# Designing a minibinder for an Aphanomyces M13 peptidase domain

The target is a peptidase M13 C-terminal domain-containing protein from Aphanomyces, and the sequence shown may be just one domain of it. The site is a largely helical surface, with small residues in the middle and charged and aromatic ones around them.

Target sequence: MVDYTMAMRAQSIAEQYGNFTAQSEVTGKVIGKVDGRLTLGETIADNGGVKASFRAYQEYIKTHESKYTKEAGEKLFFVSMVQPYCAKLKDPTLQLTLTDSHPPNRFRVFGALQNNFDFARVFQCQSGTFMNPNSKCILWE

Starting minibinder, 68 residues: LTLLFDKFNGQTVMELFKDAYQYLPNNPDNYTDEEVREAFKKALKKNGQPDLSEEEYEDVIEIIRSLR

Predicted structure:
Amino acid sequence: MVDYTMAMRAQSIAEQYGNFTAQSEVTGKVIGKVDGRLTLGETIADNGGVKASFRAYQEYIKTHESKYTKEAGEKLFFVSMVQPYCAKLKDPTLQLTLTDSHPPNRFRVFGALQNNFDFARVFQCQSGTFMNPNSKCILWE
Amino acid sequence: LTLLFDKFNGQTVMELFKDAYQYLPNNPDNYTDEEVREAFKKALKKNGQPDLSEEEYEDVIEIIRSLR
Repeated sequence: MVDYTMAMRAQSIAEQYGNFTAQSEVTGKVIGKVDGRLTLGETIADNGGVKASFRAYQEYIKTHESKYTKEAGEKLFFVSMVQPYCAKLKDPTLQLTLTDSHPPNRFRVFGALQNNFDFARVFQCQSGTFMNPNSKCILWE
Repeated sequence: LTLLFDKFNGQTVMELFKDAYQYLPNNPDNYTDEEVREAFKKALKKNGQPDLSEEEYEDVIEIIRSLR
């Protein structure tokens, strides 16, 4: 039962990421799509890591004073988490990355945040938008 | 109470948990405390970070347990 449910959740992640389309930063033309199955181990880990680290942050702020409000601190958590992943890739590098077991960095971020209810709450994302889809892939809940 | 943010910045904490999930067994609903401890220890080594105290490992274990 647990293995069957986990297999369905992993398939959901693979389908989600496999729908990401990489486009040239210069021309806007489609270069390719993320291979959701090839990258699945990394994307499962990304989803777990974001959830665990945010939960650890929430526990931390219960006992530590911050110069930020709870709301501002939670926003800063997500901003800090995504900033290193914002690098643009030139077309040859992007094309090579699409054959790798790691998806392009921006899609690692997009996929994990799309599945994260805390992200949607903190940034007040409207339901059904790109970053708050109605269907979410929930791995460990 | 988590002690990880006293020791590491948020990006490092995220990378440590991400790498720990890669070392955990294929049955994520059934991790033992020792499996979590060992996975996080491997993540620390991969990221060039010092080992944790027992209290810090207990925080890690509790965080991962709470996500099941």

The binder meets the site with helix 1, helix 3, its N-terminal loop and the loop after helix 1. All structures and binding effects described here are computed, and none has been measured. Every replacement is in the binder, and each design is built on and compared with the current lead, initially the starting sequence.

## Helix 1 and its neighbors

What does V13N/M14N/K18Q do?

Prediction: The design is less likely to bind, by the model. In the lead, binder V13 and M14 rest on target S53, M14 also reaches target M81, and K18 lies against target A45 and D46. The new design cannot be placed reliably. Putting polar amides where two nonpolar side chains sat may be the cost, but the replacements cannot be judged separately.

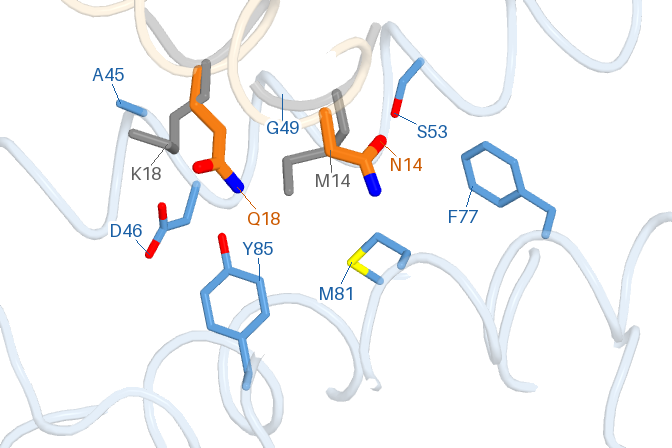
M14N and K18Q laid onto the earlier pose near target A45, D46, S53 and M81, with old side chains gray, new ones orange and target residues blue. Dashes in these pictures mark polar contacts in a single prediction; a bond that most other predictions lack is treated as absent in the text.

How does F17Q/P28K/S66A fare?

Prediction: It ranks lower. Binder F17 covers target A52 and S53, P28 sits against target M6 and W140, and S66 hydrogen-bonds to target R55. The design gives up two nonpolar side chains and a hydroxyl, and its position on the target becomes uncertain. Any of the three could be responsible.

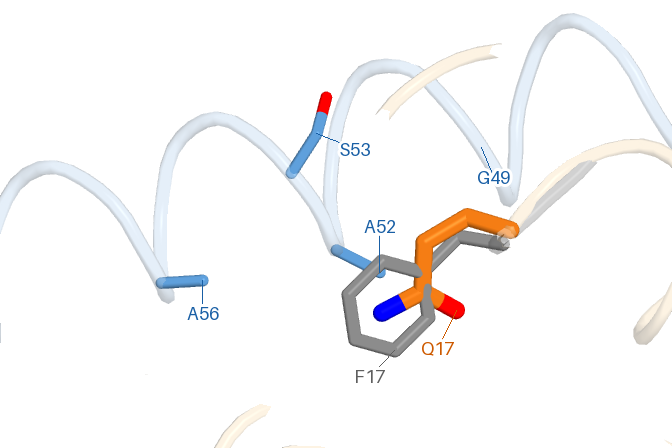
F17Q laid onto the earlier pose, beside target G49, A52, S53 and A56.

## The chain ends and loops

What is the effect of R68K?

Prediction: The ranking is about the same. The binder's terminal R68 has no steady partner, and K68 only grazes target E141. Exchanging positive side chains at this exposed edge seems to matter little, and R68 stays.

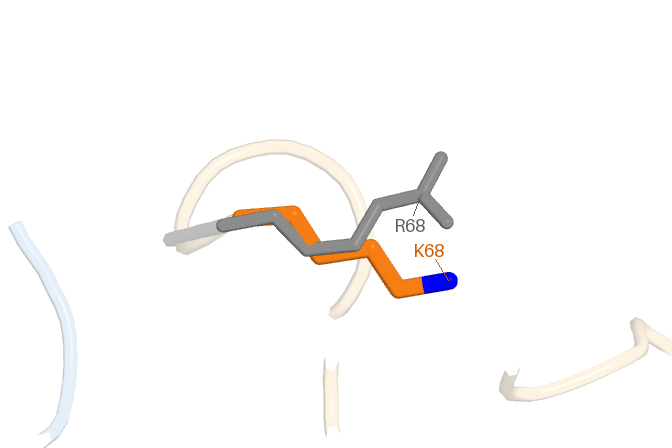
R68K, with no target residue near enough to be drawn.

What happens with T2D/F5V?

Prediction: The pair is predicted to diminish binding. Binder T2 lies on target A56, E59 and Y60, while F5 fits against target A56, Y57 and Y60. No dependable pose emerges after the change. Aspartate may be repelled by target E59, and valine probably cannot fill the space of the ring.

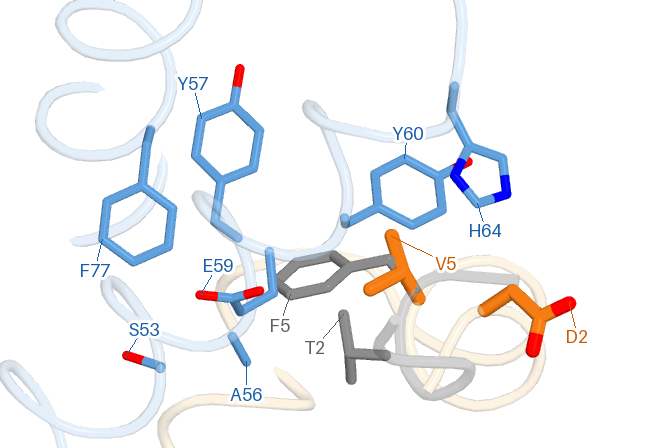
T2D and F5V laid onto the earlier pose, near target A56, Y57, E59 and Y60.

Where does T2V/P28L rank?

Prediction: It comes out roughly level. Valine at binder position 2 keeps target A56 and E59 but loses Y60. Binder L28 retains target M6, adds L139, and trades the proline's packing on target W140 for a backbone hydrogen bond. Gains and losses may cancel, and neither replacement is kept.

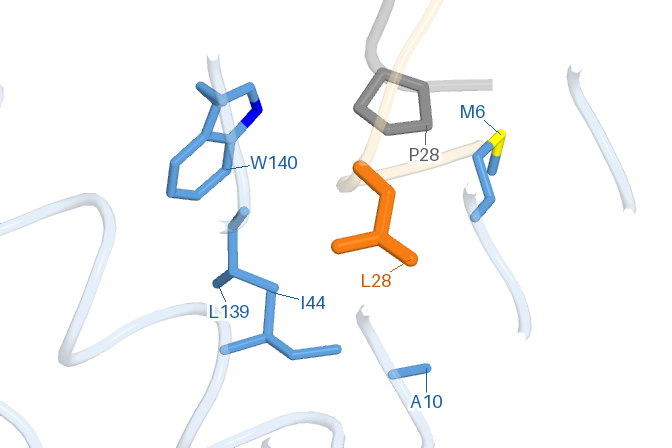
P28L beside target M6, L139 and W140.

## The helix 1 face

How does M14F compare with the current lead?

Prediction: M14F is predicted to boost binding. Methionine touches target S53 and M81, whereas phenylalanine contacts target G49, V50, M81 and Y85. A broad ring plausibly fills this nonpolar patch better, with the glycine leaving it room. Binder F5 also gains a contact with target F77. This design becomes the current lead.

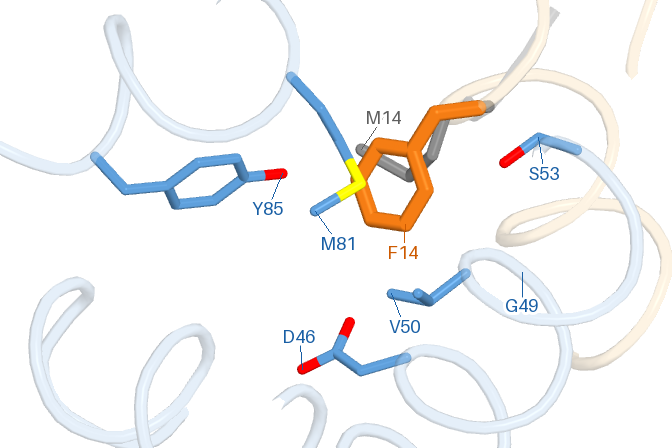
M14F among target G49, V50, S53, M81 and Y85.

What follows from Q22K/D29Y?

Prediction: The design comes out ahead. Binder Q22 hydrogen-bonds to target E42, and K22 turns this into a salt bridge while still resting on target A45. Binder D29 has no steady contact in the lead, and Y29 brushes target M6, R9 and W140. The charge pair is an appealing explanation, though the tyrosine may contribute. Both are carried forward.

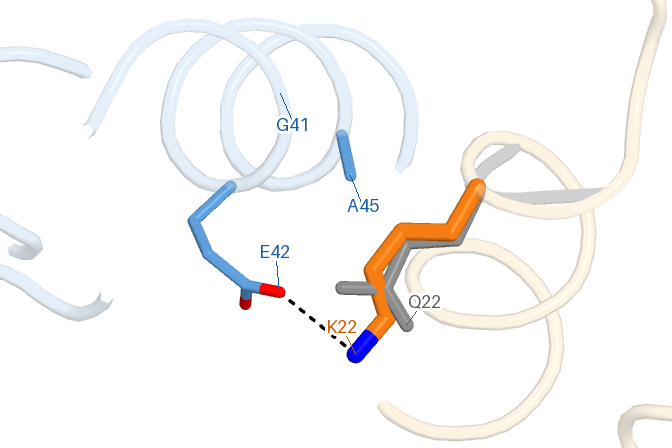
Q22K beside target G41, E42 and A45.

## Helix 3 and helix 1

What does L67R do?

Prediction: It ranks lower. Binder L67 nestles against target K51, A52 and R55. Arginine leaves that patch, perhaps repelled by its positive charges, and only skims target E141. A new backbone hydrogen bond between binder R68 and target E141 apparently does not compensate.

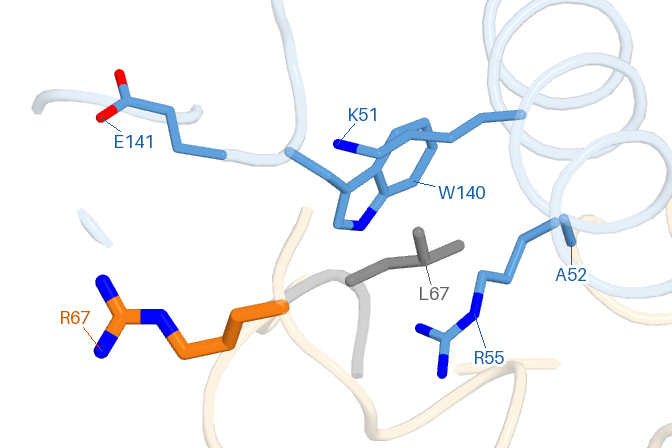
L67R near target K51, A52, R55 and E141.

How does D6W/K18L fare?

Prediction: It is far less likely to bind, by the model. Binder D6 makes only slight contact with target Y60 and H64. K18 lies on target A45 and D46, close to the similarly charged R108. Leucine removes that possible repulsion, yet the design has no reliable placement. Losing a positive charge near target D46 may hurt, as may the bulky tryptophan.

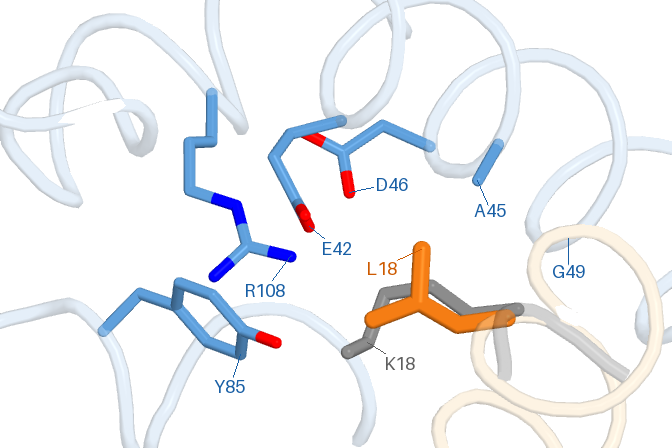
K18L near target A45, D46 and R108.

What is the effect of K22Q/L67Y?

Prediction: The design comes out behind. Binder position 22 reverts from a salt bridge with target E42 to a hydrogen bond. Binder Y67 keeps the leucine's partners, adds target W140 and hydrogen-bonds to the backbone of target K51. The lost charge pair may outweigh these additions, or tyrosine may itself fit less well.

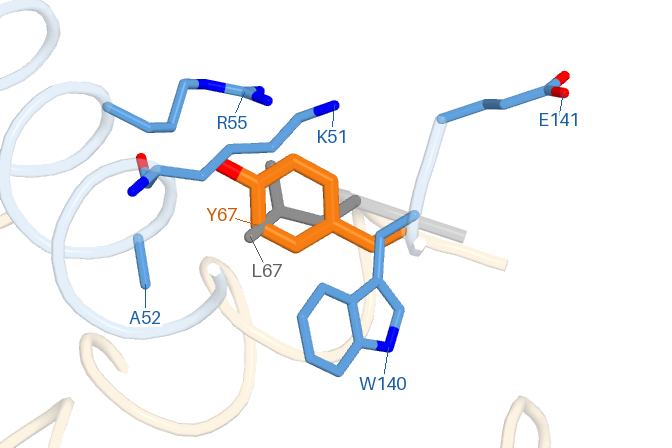
L67Y beside target K51, A52, R55 and W140.

Where does K18F rank?

Prediction: It ranks far lower. Binder K18 packs against target A45 and D46, but with phenylalanine the model cannot settle on a pose. This single replacement shows that position 18 is sensitive. A purely nonpolar ring probably suits the charged surroundings of target D46 and R108 poorly.

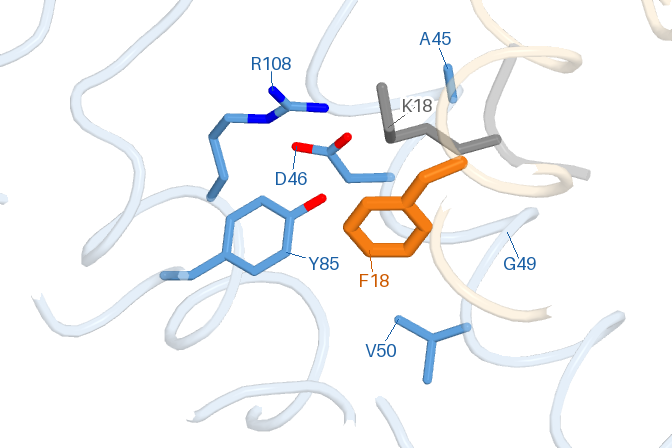
K18F near target A45, D46, Y85 and R108.

What happens with Y21W?

Prediction: The replacement is predicted to diminish binding. Binder Y21 and W21 both lie against target A45, G48 and W140, so the contacts do not explain the drop. The larger ring gains no new partner.

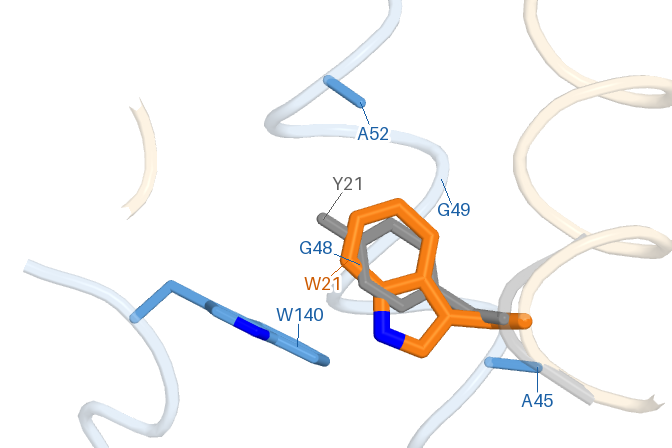
Y21W beside target A45, G48 and W140.

How does L1I/I63M/L67Y compare?

Prediction: It comes out far behind. Binder L1 just reaches target E59, while I1 packs against target A56 and E59. Y67 again adds target W140 and the bond to the K51 backbone. However, binder I63 spans target A52, R55 and A56, and M63 keeps only A52. That thinner packing is a plausible cause, although both designs containing Y67 rank lower and neither isolates it.

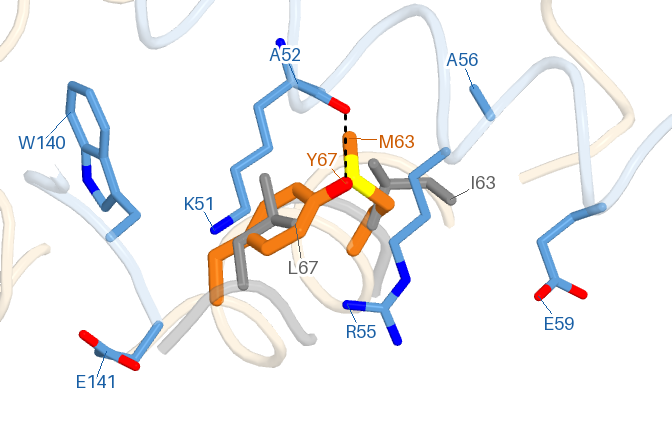
L67Y and I63M near target K51, A52, R55, A56 and W140.

## The loops and helix 1

What does Y31H do?

Prediction: The ranking is essentially unchanged. Binder Y31 grazes target W140, and H31 has no steady contact, while binder T2 picks up target A56. Position 31 appears peripheral, and the tyrosine stays.

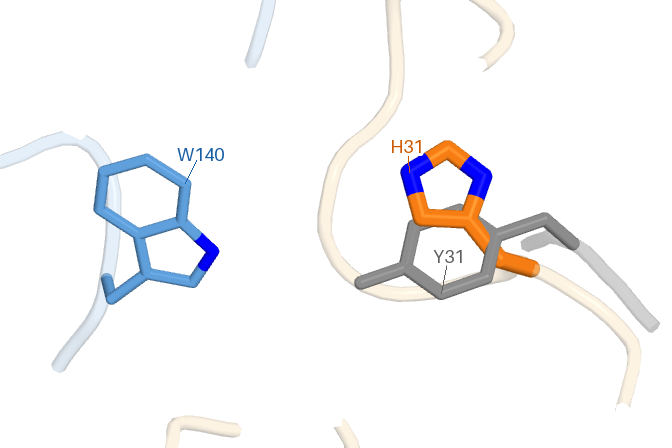
Y31H near target W140.

How does K18Y fare?

Prediction: It is less likely to bind, by the model. Binder Y18 keeps the lysine's contacts with target A45 and D46, packs on target R108 and hydrogen-bonds to target E42. Its hydroxyl may explain why it does less harm than phenylalanine. Still, the positive charge is gone, and binder E15 loses its hydrogen bond to target Y85.

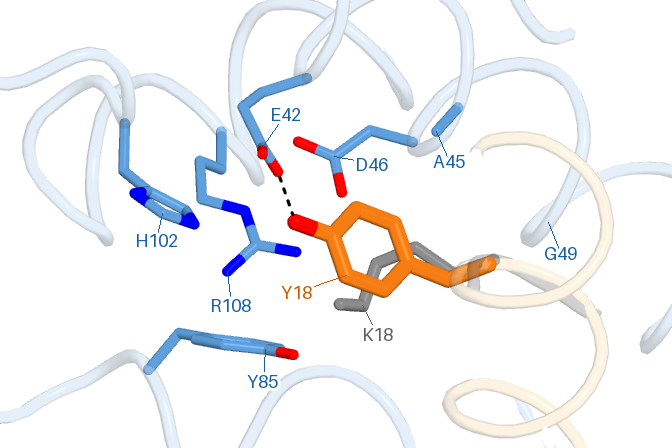
K18Y among target E42, A45, D46, Y85 and R108.

What follows from L1V/T2S/G10P?

Prediction: The design is more likely to bind, by the model. Binder position 1 moves from a light touch on target E59 to packing on T63, and position 2 shifts from target Y60 to A56. Binder G10 hardly reaches target F77, whereas P10 rests on F77 and S80. Binder D6 also gains a hydrogen bond to target Y60. Proline adds nonpolar surface and may steady the start of helix 1, but the credit cannot be divided. All three enter the current lead.

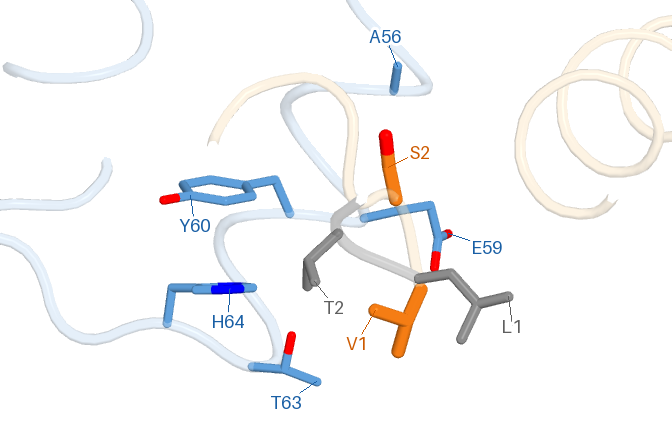
T2S and L1V near target A56, E59, Y60 and T63.

What is the effect of K18Y/Y21F/L67T?

Prediction: It ranks lower. The binder adopts a different pose, in which all three positions leave their partners around target A45, G48 and A52. Binder Y18 now meets target V82, C86, N105 and R106, hydrogen-bonding to the R106 backbone. F21 lies on target V82, Q83 and C86, and T67 on target V79 and S80. The move suggests that together these replacements weaken the original fit.

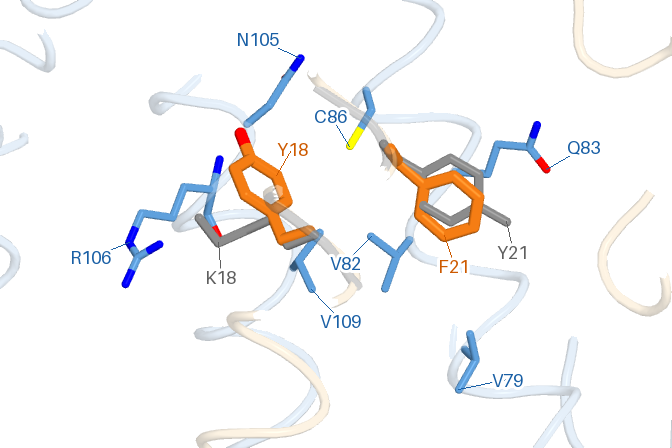
K18Y and Y21F near target V82, Q83, C86, N105 and R106, with the old binder laid onto the new pose.

What does K18Y alone do in the current lead?

Prediction: It comes out behind. Binder Y18 again packs on target A45, D46 and R108 and hydrogen-bonds to target E42. This time the hydrogen bond lost is the one between binder D6 and target Y60. The repeated drop suggests that lysine suits the area near target D46 better, despite the neighboring R108.

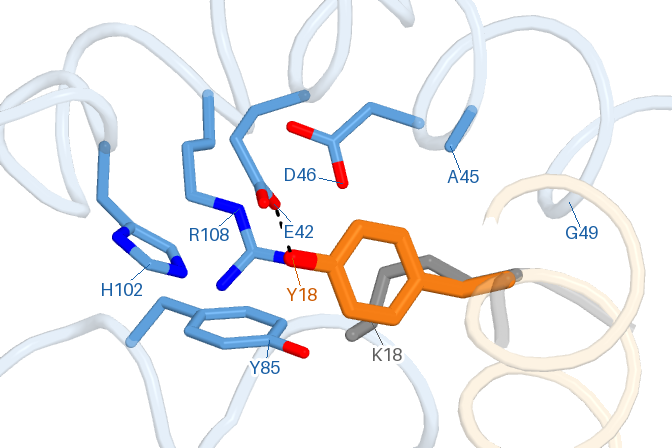
K18Y beside target E42, A45, D46 and R108.

## The whole interface

The best design carries L1V/T2S/G10P/M14F/Q22K/D29Y. It ranks far higher than the start in the prediction, and its interface is modelled with confidence. In this complex, binder Y29 hydrogen-bonds to target R9.

Final sequence: VSLLFDKFNPQTVFELFKDAYKYLPNNPYNYTDEEVREAFKKALKKNGQPDLSEEEYEDVIEIIRSLR

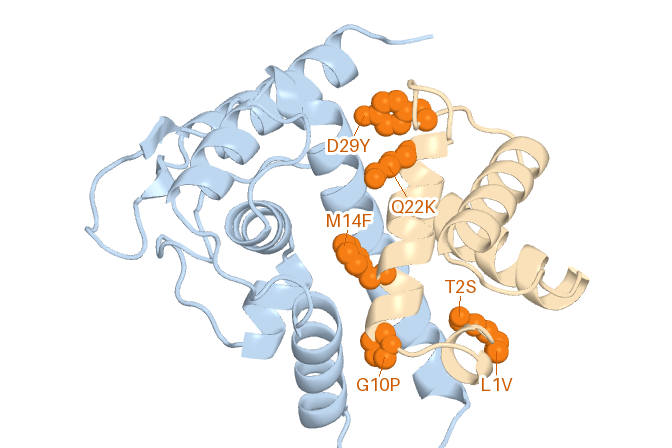
The final complex, with the target pale blue, the binder pale orange and side chains that differ from the start as orange spheres.

The predictions favor aromatic side chains over the target's small helical residues. The clearest case is binder F14, on target G49, V50, M81 and Y85. Binder F17 covers target A52 and S53, and Y21 covers target A45, G48 and W140, where tryptophan does worse. Near the N-terminus, binder F5 meets target A56, Y57, Y60 and F77. The importance of F5 and F17 is inferred from combined replacements, as is the benefit of V1, S2 and P10.

Near target E42 and D46, the predictions favor lysines at binder positions 22 and 18. Every design that replaces K18 ranks lower, so its closeness to target R108 is a poor reason to remove it. On helix 3, they favor branched, nonpolar I63 and L67 against target K51, A52, R55 and A56. Binder positions 31 and 68 tolerate the similar residues tried.

The changes to avoid, by the model, are nonpolar or aromatic residues at binder position 18, arginine at 67, and combinations that make the nonpolar face of helix 1 polar. Extra contacts alone do not ensure better predicted binding.